How can a small protein grip a surface where alanine, leucine and aromatic side chains lie among charged ones? The target, the chaperone TorD from Shewanella loihica, poses this problem across several helices and an N-terminal loop. All structures and outcomes here are computed predictions, not measurements.

Target sequence: MNKPSIDQTPANQARARVYRLLSDLFAKEIDHQRLQSLQSAEAQAFFDLLAGEPRLAPEVNIIQEVLAELGDEASLLNLAADYCGLFLVGGKQSANPYAGLYLTPEGDEEQPQLFGPQHQEMLALLKQSKLGVQSDFPEPADHISVILAYVAQQATSLDDKAQQRFIAKYLDAWLAEFAKRVSDRDPGRFYQALARLTQIWVSLDCEALGA

Starting 64-residue minibinder: KVILEDEDGNLFEWDDIDPETEEGREEVMRDFRYYRLLYKIQREFDEAKAAGRFSSFDPLADAQ

Each step makes replacements in the best design so far and is compared with it. Target residues are marked "target"; all others are the binder's.

## Step 1

Loop residues I17 and A63 touch target N2 and R20 respectively, while helical L38 meets target A11, A14 and R15. Is binding gained or reduced with I17E+L38A+A63D?

Prediction: Neither; it is about unchanged. A38 reaches only target A11, and both loop contacts lapse. New contacts with target M1 may compensate.

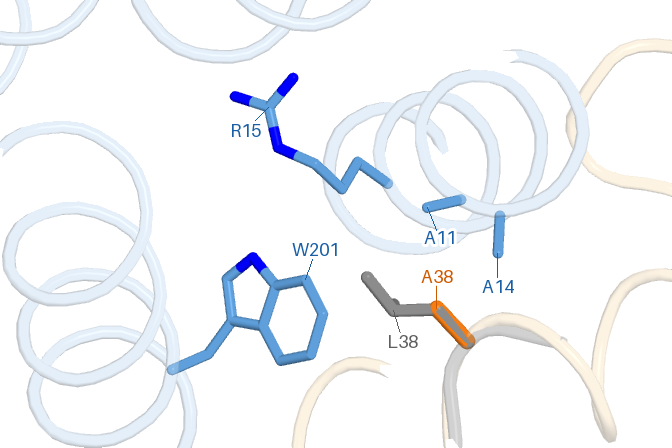
L38A beside target A11, A14, R15 and W201, with the old side chain gray, the new orange and the target blue. Dashes in these pictures mark polar contacts in a single prediction; some don't hold up in repeat predictions, and the text doesn't count them.

## Step 2

Strand residue W14 meets target N2 and P4, helical Y34 target W201 and D205, helical F45 target R17 and F46, and loop residue S56 target S37. Does W14I+Y34H+F45W+S56Q improve binding?

Prediction: No, it is neither better nor worse. I14 makes little contact and W45 loses target F46, but H34 preserves tyrosine's packing and hydrogen bond to target D205, perhaps helping the interface hold.

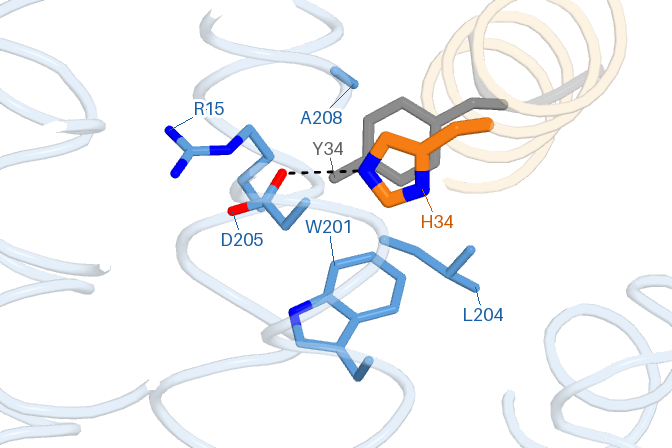
Y34H among target W201, L204, D205 and A208.

## Step 3

Helical Y35 lies against target K3, P4 and A11, and F45 against target R17 and F46. In the tail loop, S55 grazes target E42 and P59 covers target R17, R20 and L21. Is Y35I+F45L+S55R+P59L expected to enhance or reduce affinity?

Prediction: To reduce it greatly. The binder shifts, putting L59 against target A27, F137 and S145. Losing two aromatic rings and a rigid proline together may undo the original fit.

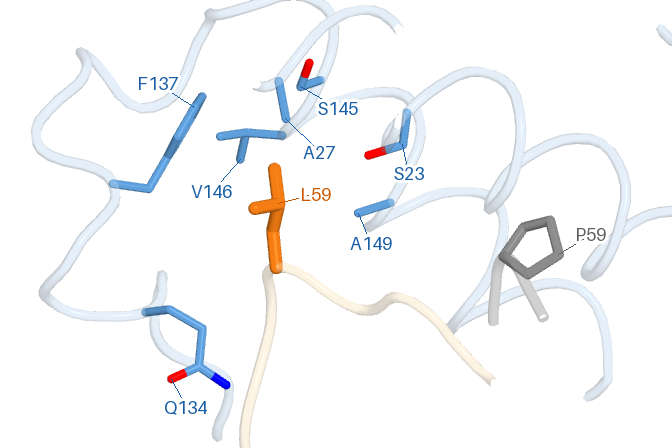
P59L near target A27, F137 and S145, with the old binder overlaid on the new pose.

## Step 4

F45 contacts target R17 and F46, S55 skims target E42, and S56 bonds to target S37. Which binds more tightly, F45Y+S55R+S56H or the best design so far?

Prediction: The best design so far. Y45 loses target F46, though W45 did too without overall harm. Losses elsewhere may matter more, including Q42's hydrogen bond to target R17 and F57's contact with target L21.

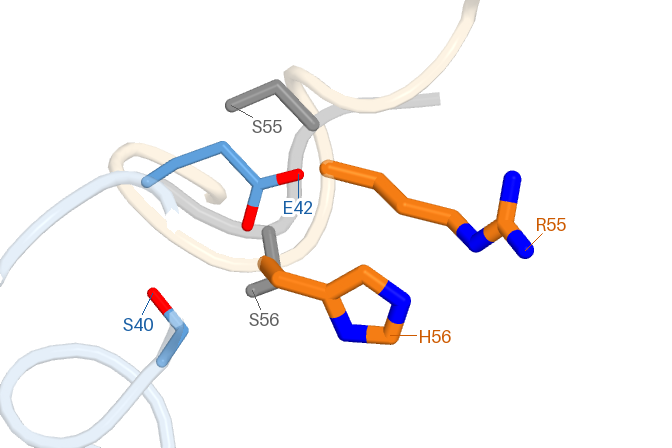
S56H+S55R beside target S40 and E42.

## Step 5

S56 hydrogen-bonds to target S37 through its backbone. Does S56Y make the binder stick better?

Prediction: No, binding stays roughly where it was. Y56 trades that bond for packing against target E42, possibly an even exchange.

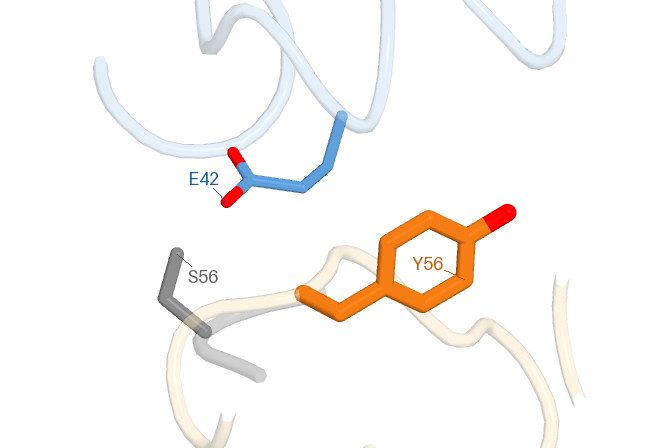
S56Y near target E42, with the old binder overlaid on the new pose.

## Step 6

S55 only brushes target E42. Is binding gained or reduced with S55L?

Prediction: Neither. L55 finds no lasting partner, so its added nonpolar surface probably goes unused here.

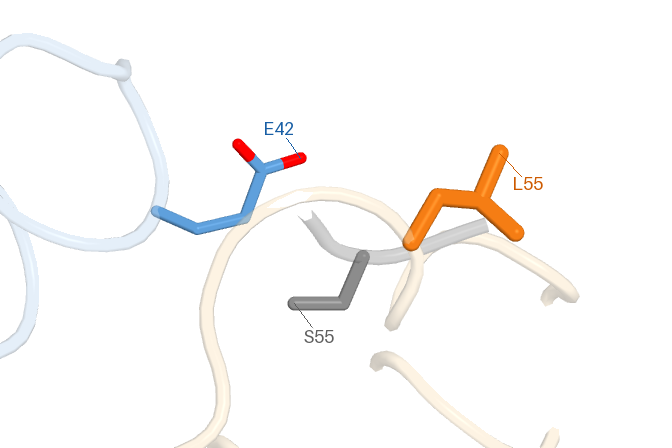
S55L beside target E42.

## Step 7

Helical D31 scarcely reaches target N2. Does D31S represent an improvement in binding?

Prediction: Yes, and it is carried forward. S31 nestles against target M1 and hydrogen-bonds to the backbone of target N2, while E27 gains a bond to the backbone of target M1. A small, neutral hydroxyl probably lets the target's N-terminus settle closer than a carboxylate does.

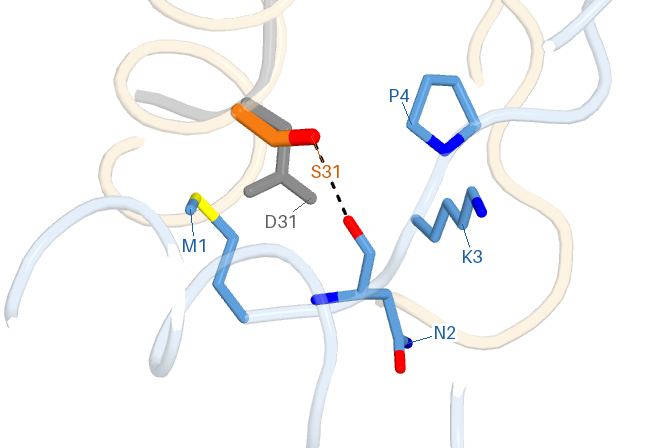
D31S beside target M1, N2, K3 and P4.

## Step 8

A63, near the tail's end, now has no stable target contact. Is A63L expected to enhance or reduce affinity?

Prediction: Neither. L63 reaches target R20, but a contact so near the chain's end may be too mobile to add much.

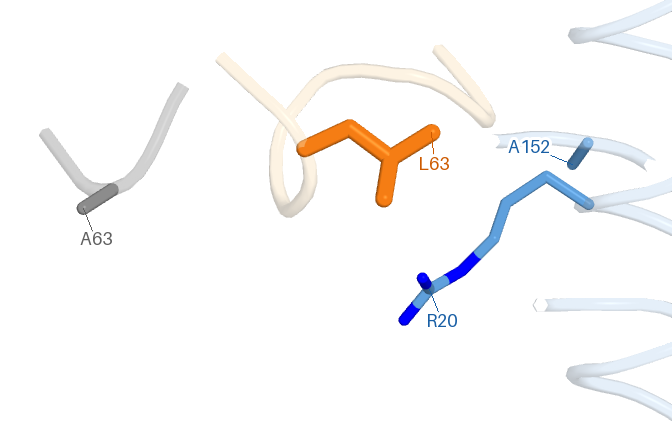
A63L near target R20 and A152, with the old binder overlaid on the new pose.

## Step 9

Strand residue E13 pairs backbones with target S5. Loop residue D16 and helical S31 bond to target N2, and Y35 contacts target K3, P4, I6, A11 and A208. Which binds more tightly, E13L+D16L+S31Y+Y35M or the best design so far?

Prediction: The best design so far. L13 and L16 disengage, Y31 meets target A208 and A211 instead, and M35 merely grazes target A11. Together the replacements appear to release the target's N-terminal loop.

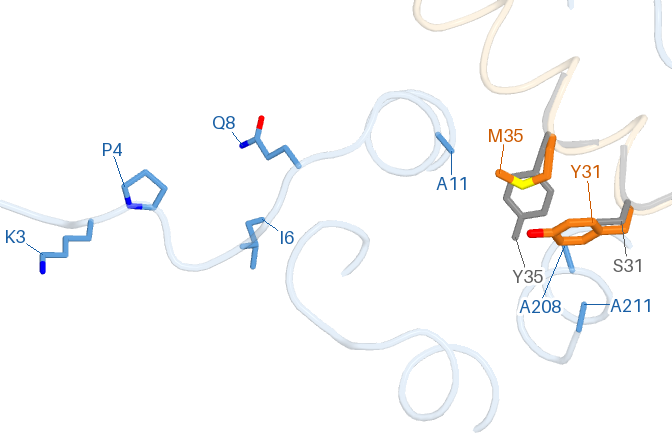
Y35M+S31Y among target K3, P4, A11, A208 and A211.

## Step 10

L38 rests against target A11, A14, R15 and W201. Does L38A alone make the binder stick better?

Prediction: No, binding stays about level. A38 keeps only target A11. As in step 1, leucine's bulk seems dispensable, which its contacts would not suggest.

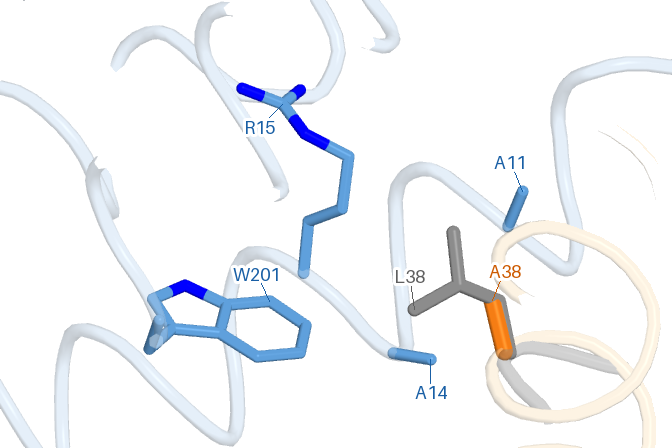
L38A facing target A11, A14, R15 and W201.

## Step 11

On the helix, Y39 touches target I6 and P10 and bonds to the backbone of target D7, while E44 touches target L49. S55 grazes target E42, and A63 lacks a steady partner. Is binding gained or reduced with Y39F+E44I+S55L+A63L?

Prediction: Gained, and all four are kept. F39 gives up the hydrogen bond but adds target A11, and I44 spreads over target E42, A45, F46 and L49. L55 meets target E42, while L63 brushes target R20. The tail replacements were each neutral earlier, so better nonpolar packing by the helix is a plausible cause, though neither helix replacement is tested alone.

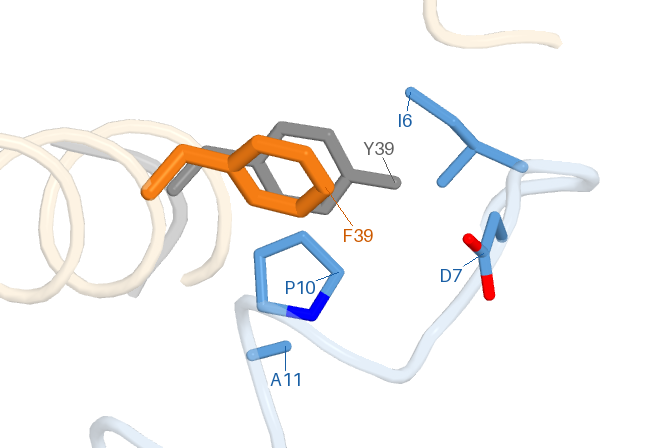
Y39F beside target I6, D7, P10 and A11.

## Step 12

Strand residue N10 skims target I6, and loop residue F54 target E42. Helical K40 leans on target L49, and S56 bonds to target S37. Does N10W+K40F+F54R+S56Q improve binding?

Prediction: No, it is a regression. Q56 adds target S40, but the other three find no new partners. The cost may be indirect, since Y34 loses its hydrogen bond to target D205 and its contact with target A208.

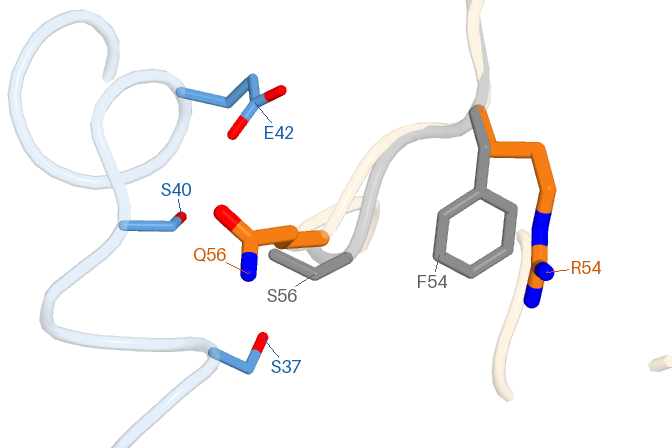
S56Q+F54R near target S37, S40 and E42.

## Step 13

F39 covers target I6, P10 and A11, I44 spans target E42, A45, F46 and L49, and L55 touches target E42. Is F39R+I44Y+L55P expected to enhance or reduce affinity?

Prediction: To reduce it sharply. R39 bonds to the backbone of target D7 but loses target P10 and A11. Y44 loses target E42 and F46, while P55 keeps its contact. A charge and a bulky polar ring probably fit these largely nonpolar patches poorly.

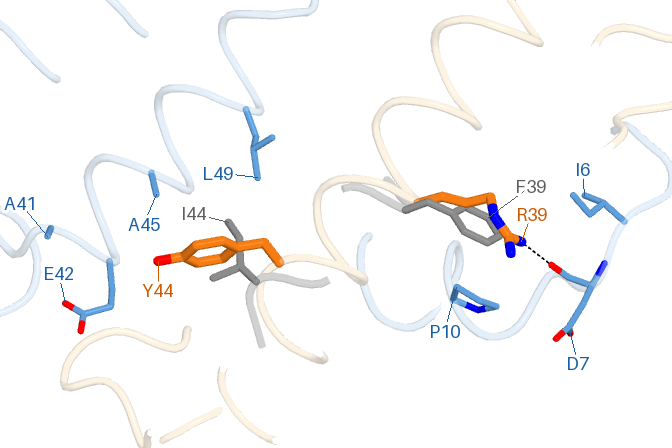
I44Y+F39R with target I6, D7, A45 and L49.

## Step 14

Helical K49 has no steady target partner, F54 grazes target E42, and S56 bonds to target S37. Which binds more tightly, K49R+F54P+S56K or the best design so far?

Prediction: The variant, slightly, and it is carried forward. K56 keeps the backbone bond and adds target S40; R49 and P54 add no contacts. Proline may stiffen the loop and lysine may suit nearby target E42, but their effects cannot be separated.

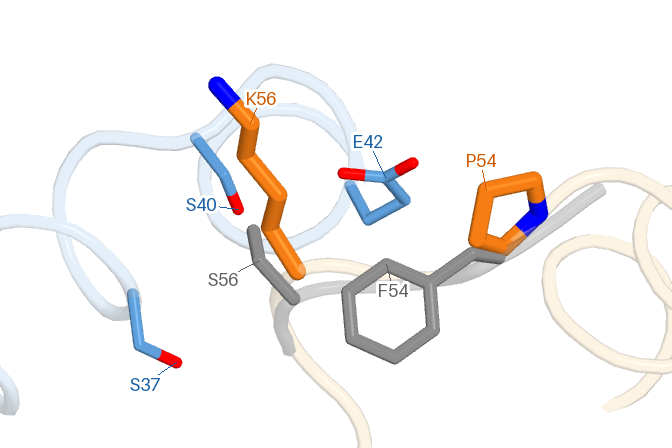
S56K+F54P near target S37, S40 and E42.

## Step 15

Helical E27 bonds to the backbone of target N2, L38 meets target A11, A14 and R15, and P59 covers target R17, R20 and L21. Does E27I+L38N+P59Q make the binder stick better?

Prediction: No, binding is far worse. The binder cannot be placed reliably, so contacts offer no explanation. Proline is also removed in step 3, which hints at its importance without isolating it.

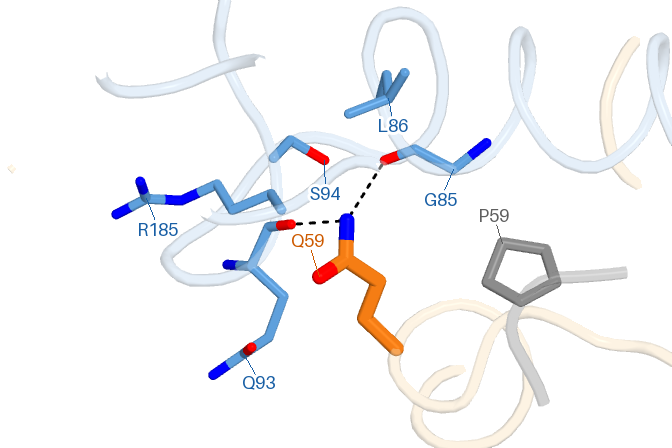
P59Q near target G85, L86 and Q93, with the old binder overlaid on the new pose.

## Step 16

W14 holds target N2 and P4, helical Q42 hydrogen-bonds to target R17, and tail residue F57 sits among target L21, L38, A43 and F46. Is binding gained or reduced with W14S+Q42F+F57H?

Prediction: Greatly reduced, and no trustworthy arrangement emerges. Removing two large hydrophobic side chains and a polar partner may weaken several attachment points at once.

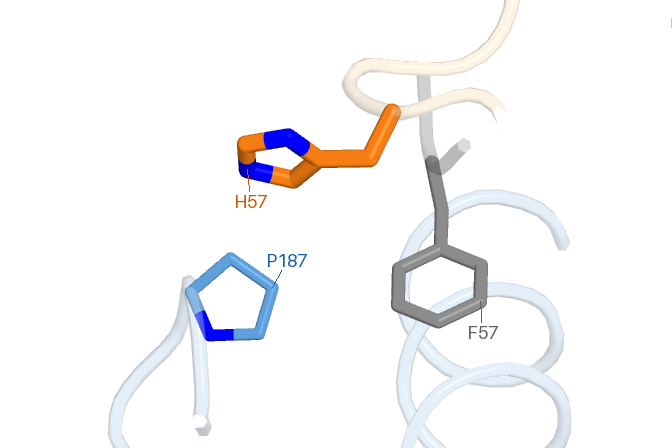
F57H near target P187, with the old binder overlaid on the new pose.

## The resulting design

The best design overall comes from step 14. It carries D31S+Y39F+E44I+K49R+F54P+S55L+S56K+A63L and is predicted to bind far better than the start.

Final sequence: KVILEDEDGNLFEWDDIDPETEEGREEVMRSFRYYRLLFKIQRIFDEARAAGRPLKFDPLADLQ

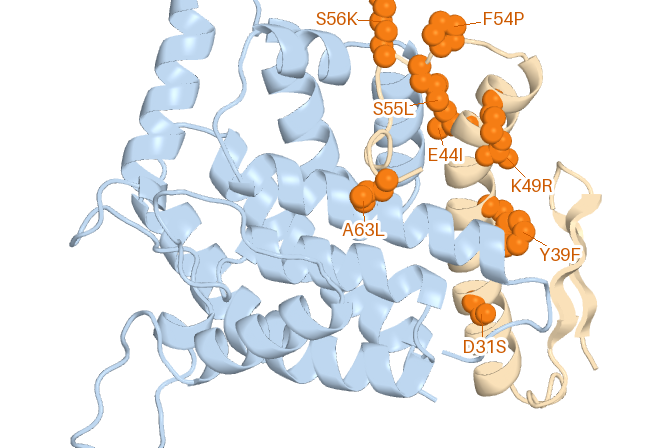
The final complex, with the target pale blue, the binder pale orange and the changed side chains as orange spheres.

## What does this target want?

At the target's N-terminal loop, the predictions favor a small hydrogen-bonding residue, S31, alongside aromatic W14 and Y35 and the backbone pairing of E13. Along the binder's helix, they favor nonpolar F39 against target I6, P10 and A11, and I41 and I44 against target F46 and L49. Y34 and Q42 supply hydrogen bonds to target D205 and R17. In the tail, the favored designs retain hydrophobic F57 and rigid P59 near target L21, while position 56 accepts varied side chains and position 38 tolerates alanine.

The predictions disfavor combinations that put bulk at 31 while removing the ring at 35, pair arginine at 39 with tyrosine at 44, or replace F57 or P59. These warnings rest on grouped replacements, so each residue's share remains uncertain.